# Designing a minibinder against a Rhizobiaceae DUF6894 protein

An open strand edge offers backbone hydrogen bonds to almost any partner strand, so recognition must also come from side chains. On this DUF6894 domain-containing protein from Rhizobiaceae, the edge lies beside a helix that mixes nonpolar and charged residues, and a binder has to suit both surfaces. All structures and binding outcomes here were predicted in silico, not measured.

Target sequence: MARYFFNVHDGISIPDTLGSEHPDLQSARTEAVETIAERLRGALLTKGDVSAWLMNVTDERGFTVIVLSFTAAVQIVDHVNVAGQVPGAL

Starting binder: DETEEFEIEEEGGEYVVILGEELELPSGRVAYIKIFATADDEEDAIRLAKKIRDIIIEELKNQ

Predicted starting complex, target first:
């Protein structure tokens, strides 16, 4: 068992001051993905159509052992069926 | 064969998964989703990209 700290940066720094115990690095990798995914859910509700995130996992010695990042863009457009409707269709 | 739904690139021990999705919403509107997920482990990059995609799709369908 080792303690890992799951630090997130989504435009602001969100340090993990508590950490969590994991039996191996693979367990920590799984939690890293779940942690960043859960925070994205909150961001989509409040931030808009582009998200950029970084996860930096450190061990108890302060060494970085995992780095994850992503950029996600979502655009929603009107999709008229056969022919465009005259007002606001185009 | 991992090209069905995403592309993966490797450069200097870094893996980038590029995933695009098109989702037709119940309103008749269309959402275009583009994801770039990066990790120093191939499986992590794939898992991250797919997880991000699933969350975005779920969130969009709830709106």
């Amino acid at each position: 068992m080792a303690r890992y700290f799951f630090n997130v940066h989504d435009g602001i720094s969100i340090p993990d001051t508590l950490g969590s115990e994991h039996p191996d690095l693979q367990s920590a990798r799984t939690e890293a993905v779940e942690t960043i995914a859960e925070r994205l859910r909150g961001a989509l509700l409040t931030k808009g159509d582009v998200s950029a995130w970084l996860m930096n996992v450190t061990d108890e010695r302060g060494f970085t052992v995992i780095v994850l990042s992503f950029t996600a863009a979502v655009q929603i457009v009107d999709h008229v069926n056969v022919a465009g409707q005259v007002p606001g269709a185009l | 064969d991992e090209t069905e739904e995403f592309e993966i690139e490797e450069e200097g021990g870094e893996y980038v998964v590029i995933l695009g999705e098109e989702l037709e919403l119940p309103s008749g509107r269309v959402a275009y989703i583009k994801i770039f997920a990066t990790a120093d482990d191939e499986e992590d990059a794939i898992r991250l990209a797919k997880k991000i995609r699933d969350i975005i799709i779920e969130e969009l369908k709830n709106q």

The 63-residue binder paired its third strand with target S69 to V77 and laid its helix along the target's helix. Each trial made substitutions in the binder and was compared with the working design, the best one up to then.

## The helix face and adjoining strand

Trial 1 changed A to I at position 39, I to V at position 55 and E to Q at position 59. A39 had grazed target V67 and L68, I55 had rested on target A37 and R41, and E59 on target L44 and L45. Predicted affinity was higher, and all three substitutions entered the working design. I39 reached target R29, I66 and L68, V55 settled on target L40 and R41, and Q59 kept the leucine contacts. Added burial at 39 and a neutral side chain beside the leucines may have helped, though the effects were not separated.

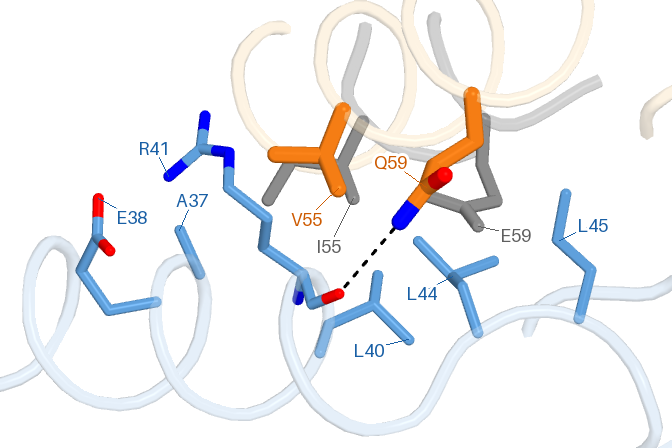
I to V at position 55 and E to Q at position 59 near target A37, L40, R41, L44 and L45, with old side chains gray, new ones orange and target residues blue. Throughout, dashed lines are the polar contacts of just the one model drawn; the text counts only contacts that most of the models share.

Trial 2 combined K to I at position 34, V to W at position 55 and Q to W at position 59. K34 had paired through its backbone with target A73, while V55 and Q59 had covered target L40, R41, L44 and L45. The design ranked worse. The backbone bond survived, but the tryptophans touched only target R41 and L45, and binder E58 lost its salt bridge to target R41. The rings may have been too bulky to nest between the helices.

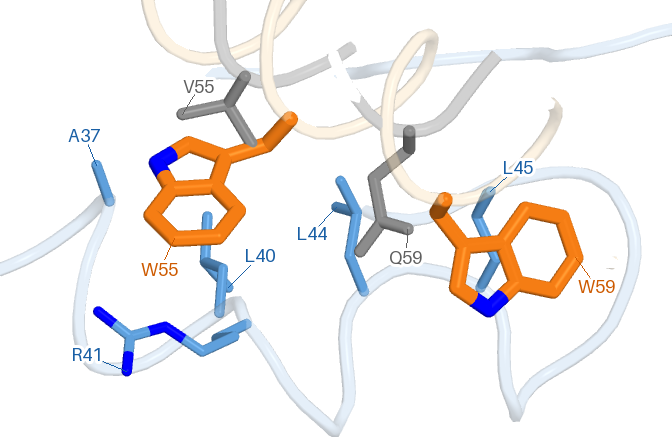
V to W at position 55 and Q to W at position 59, with target L40, R41, L44 and L45.

In trial 3 the substitutions were I to Y at position 35, D to A at position 44 and R to W at position 47. I35 had brushed target T71 and A72, D44 had hydrogen-bonded to target Q26 and lain against target R29, and R47 had grazed target Q26 and V33. Predicted affinity was far lower. Y35 packed against target F70 and A72, and W47 against target T30, while A44 kept only the arginine contact. Crowding or the lost hydrogen bond could have outweighed the new packing.

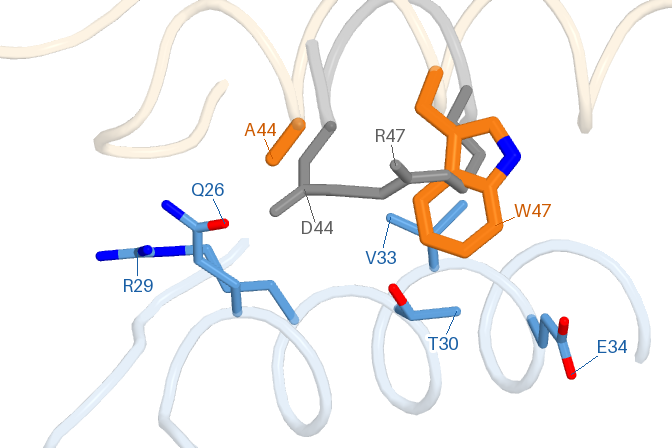
D to A at position 44 and R to W at position 47, with target Q26, R29, T30 and V33.

Trial 4 made A to T at position 31, Y to I at position 32 and I to F at position 52. A31 had lightly touched target Q75 and I76, Y32 had paired with target Q75 and leaned on target V77, and I52 had sat against target L40 and F70. By the model, this design was much less likely to bind. No reliable complex emerged, so overpacking by F52 remained only one possibility.

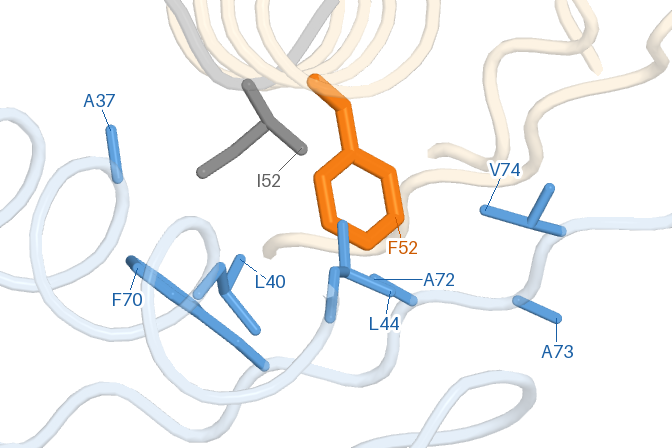
I to F at position 52, with target A37, L40, F70 and A72.

Trial 5 introduced F to Y at position 36, R to K at position 47 and V to Y at position 55. F36 had paired with target T71, R47 had been marginal, and V55 had touched target L40 and R41. The set was expected to reduce affinity. Y36 added packing on target T71, but K47 held no lasting contact and Y55 lost target L40. As with tryptophan, a ring seemed a poor fit at 55.

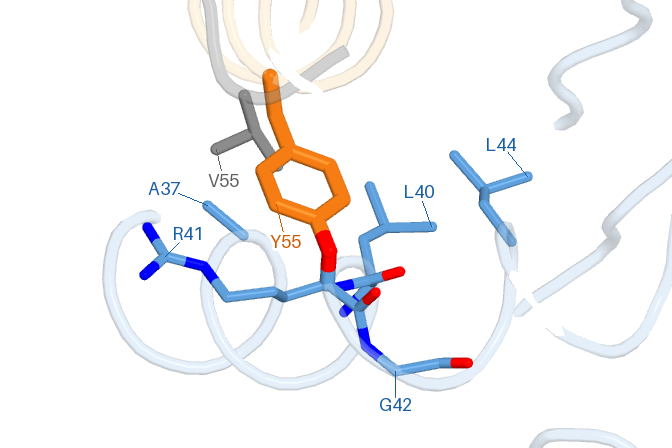
V to Y at position 55, with target A37, L40 and R41.

Trial 6 changed I to F at position 39, L to R at position 48 and Q to V at position 59. I39 had contacted target R29, I66 and L68, L48 target V33 and L68, and Q59 target L44 and L45. The result ranked far worse. F39 kept only target L68, whereas V59 added target R41. R48 hydrogen-bonded to target Q26 but brought its positive charge close to target R29, so repulsion and poorer nonpolar packing were plausible causes.

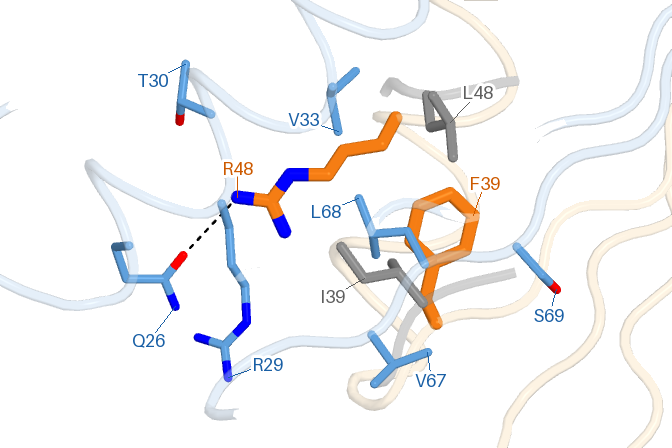
L to R at position 48 and I to F at position 39, with target Q26, R29, V33 and L68.

Trial 7 made one substitution, I to V at position 56, where isoleucine had packed against target V74. It was expected to enhance affinity and joined the working design. V56 only skimmed target L40, A72 and V74, yet binder I35, F36 and I52 gained contacts with target A72, T71 and A37, respectively. Removing one carbon probably let the surrounding surfaces sit closer.

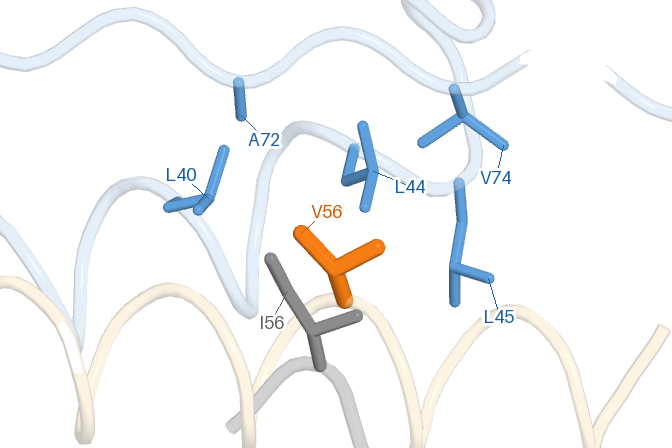
I to V at position 56, with target L40, A72 and V74.

## Around target E34 and R41

Trial 8 combined G to N at position 20, L to Q at position 23 and R to L at position 47. The first two had no persistent target contact, while R47 by now touched target V33 and formed a salt bridge with target E34. Predicted affinity was lower. N20 and Q23 stayed off the interface and L47 kept target V33, but both binder 47 and K51 lost their bridges to target E34. Lost charge pairing was a likely contributor, though the other substitutions could have affected the fold.

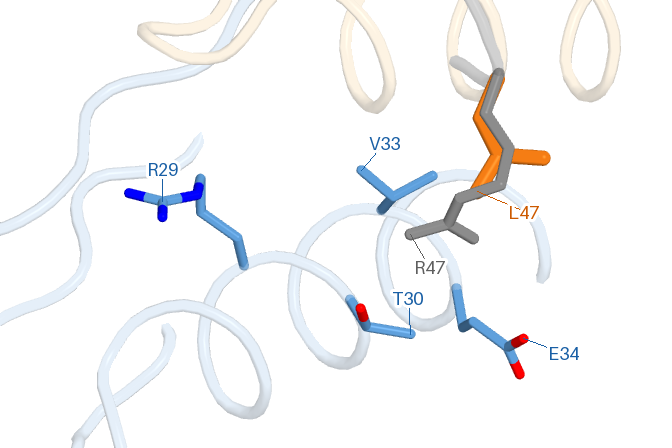
R to L at position 47, with target V33 and E34.

Trial 9 made E to V at position 24, K to E at position 51 and V to T at position 55. E24 had been off the interface, K51 had bridged to target E34 and touched target A37, and V55 had lain on target L40 and R41. The model made binding far less likely. V24 remained uninvolved, and T55 kept valine's partners. E51 paired with target R41, which binder E58 lost. The charge reversal apparently moved one salt bridge while sacrificing another, and threonine's hydroxyl may have been costly to bury.

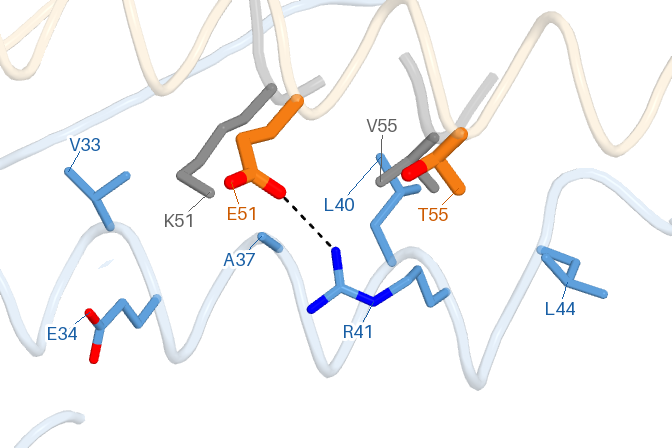
K to E at position 51 and V to T at position 55, with target E34, A37, L40 and R41.

## The paired strands and the core beside them

Trial 10 tested F to V at position 36, whose backbone and side chain had both engaged target T71. Predicted affinity was about unchanged, and F36 stayed. Valine lost the packing but preserved the backbone bond, suggesting that the ring was dispensable.

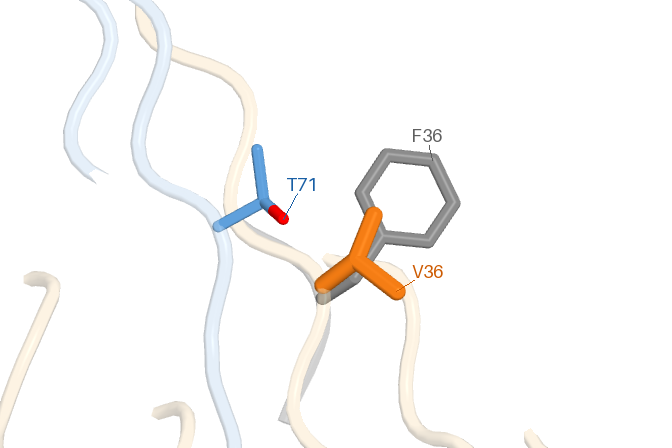
F to V at position 36, with target T71.

Trial 11 changed A to G at position 37, where alanine had only grazed target S69 and F70. The design ranked far worse, and the model could not place it with confidence. Glycine's flexibility may have loosened the pairing strand, or the missing methyl may have left a cavity.

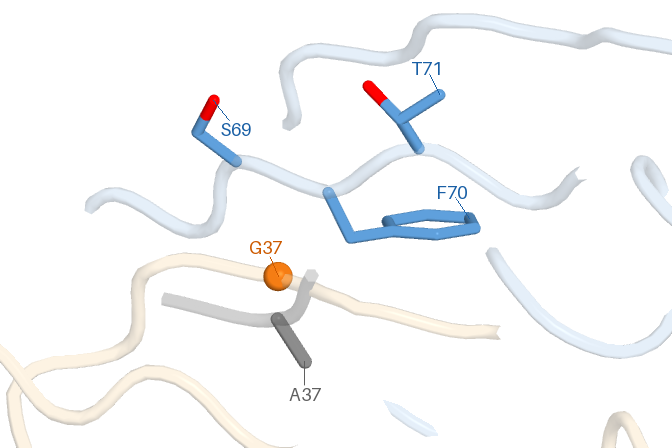
A to G at position 37, with target S69, F70 and T71.

Trial 12 made I to V at position 52, which had packed against target A37, L40 and F70. This was expected to reduce affinity. Valine kept the latter two but no longer reached target A37, suggesting that this spot needed isoleucine's length.

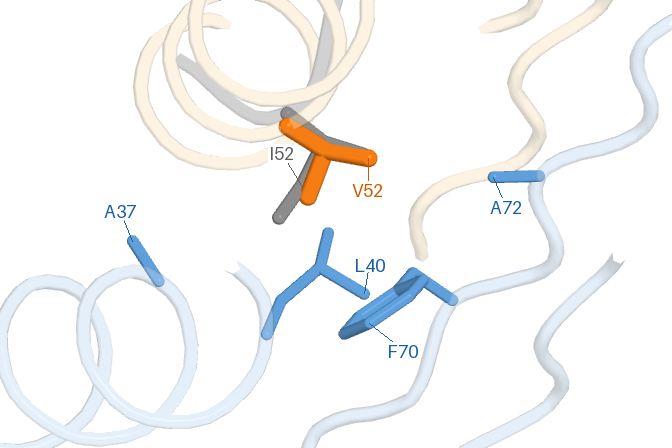
I to V at position 52, with target A37, L40 and F70.

Trial 13 changed E to F at position 14, previously without a stable target contact. Binding became less likely by the model. F14 reached target V67, while distant binder Q59 lost a hydrogen bond to the backbone of target L40. The contacts did not clearly explain the decline.

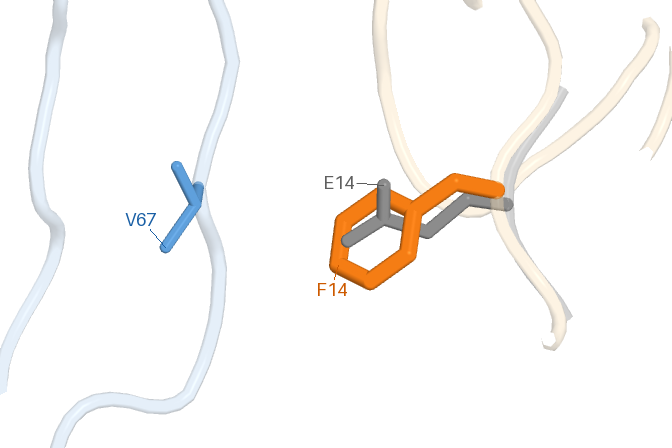
E to F at position 14, with target V67.

Trial 14 tested K to A at position 34, a backbone partner of target A73. It ranked about level, and K34 was retained. Alanine made the same bond, so the lysine side chain seemed to add little.

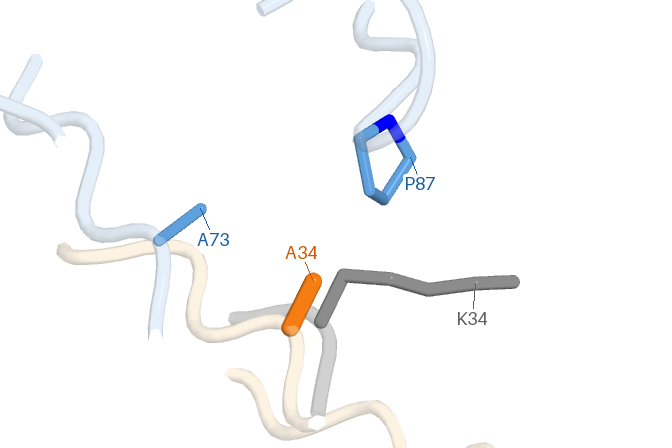
K to A at position 34, with target A73 and P87.

Trial 15 combined E to Q at position 24, L to H at position 48 and V to I at position 55. E24 had made no lasting contact, L48 had touched target V33 and L68, and V55 target L40 and R41. Predicted affinity was much lower. Q24 stayed uninvolved and I55 added target A37, but H48 lost target L68, and binder I39, R47 and K51 each lost packing. A polar ring may have disturbed the nonpolar cluster around 48.

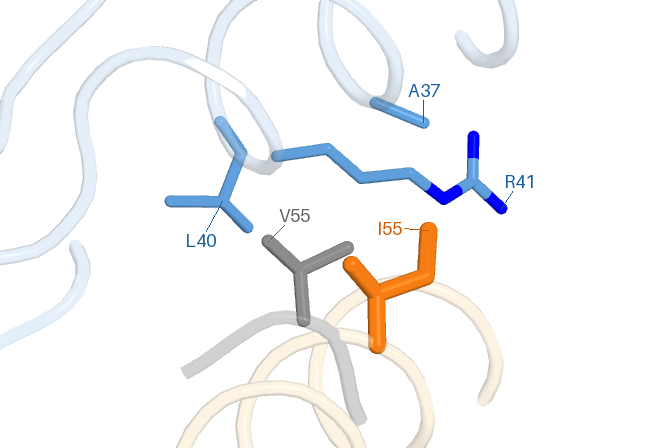
V to I at position 55, with target A37, L40 and R41.

Trial 16 made A to R at position 37, the light contact with target S69 and F70. It was expected to reduce affinity sharply, and no dependable binding geometry was found. Together with the glycine result, this suggested a tight site suited to a small side chain on a firm strand.

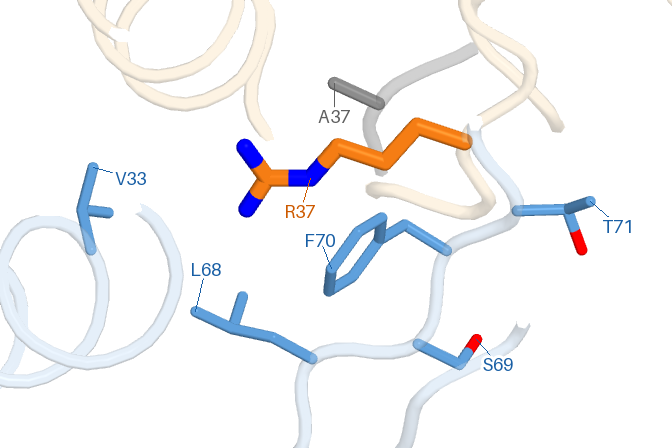
A to R at position 37, with target V33, L68, S69 and F70.

## The interface margins

Trial 17 introduced V to R at position 30, F to T at position 36 and Q to E at position 59. V30 had paired with target V77 and touched target V80, F36 had engaged target T71, and Q59 had hydrogen-bonded to the backbone of target L40, R41 and L45. The design ranked worse. R30 and T36 kept their backbone bonds but lost packing, and E59 merely brushed target R41 and L44. Glutamate cannot donate to backbone carbonyls as glutamine can, which may account for part of the loss.

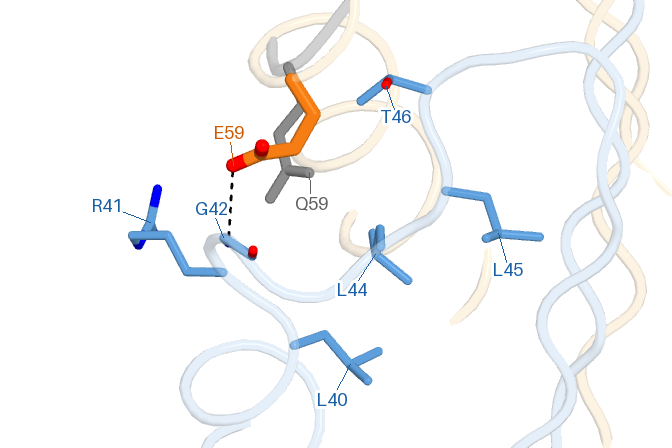
Q to E at position 59, with target L40, R41, L44 and L45.

Trial 18 changed K to Y at position 50, which had no regular target partner. Predicted affinity hardly moved, and K50 stayed. Tyrosine found no partner either, consistent with a position outside the interface.

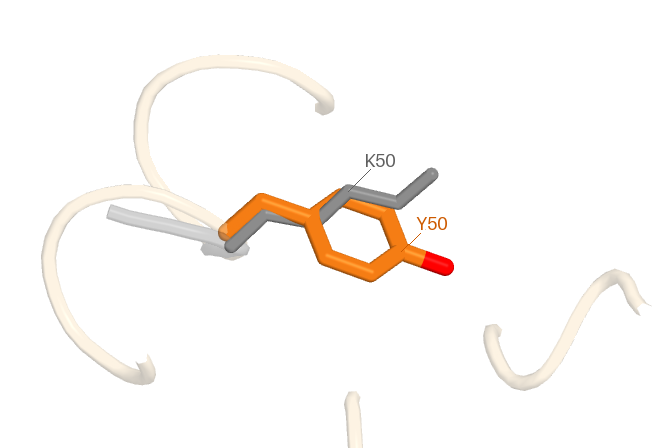
K to Y at position 50, with no target residue near enough to draw.

## What the predictions favored

The best design came from trial 7 and carried I39, V55, V56 and Q59. It ranked far better than the start, with a confidently predicted interface.

Final binder: DETEEFEIEEEGGEYVVILGEELELPSGRVAYIKIFATIDDEEDAIRLAKKIRDVVIEQLKNQ

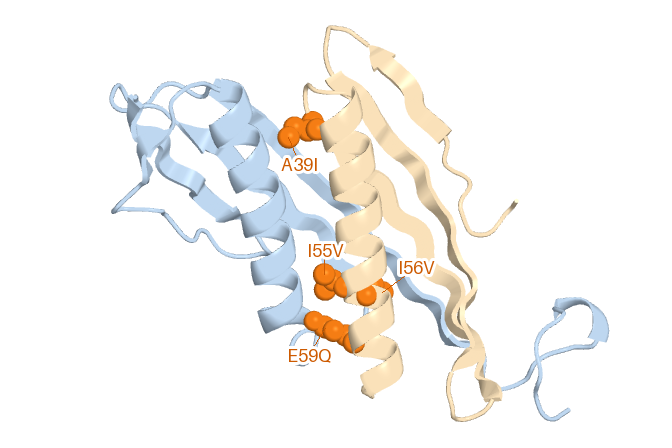
The final complex, with the target pale blue, the binder pale orange and side chains that differ from the start as orange spheres.

The predictions favored a strand pairing binder positions 30, 32, 34, 36 and 38 with target V77, Q75, A73, T71 and S69. Smaller side chains were tolerated at 34 and 36, whereas 37 favored alanine over both glycine and arginine.

Beside that strand, the model preferred closely fitted aliphatic residues. Single substitutions supported isoleucine at 52, against target A37, L40 and F70, and valine at 56. Less directly, grouped substitutions supported binder I39 and L48 over target L68, and binder V55 on target L40 and R41.

The favored polar pattern put binder D40 opposite target R29, binder R47 and K51 opposite target E34, and binder E58 opposite target R41, with binder Q59 bonding to the backbone at the target helix's end. Combinations with aromatic rings at 55, polar or positive residues at 48, or reversed charge at 51 all ranked worse, and the predictions favored avoiding them.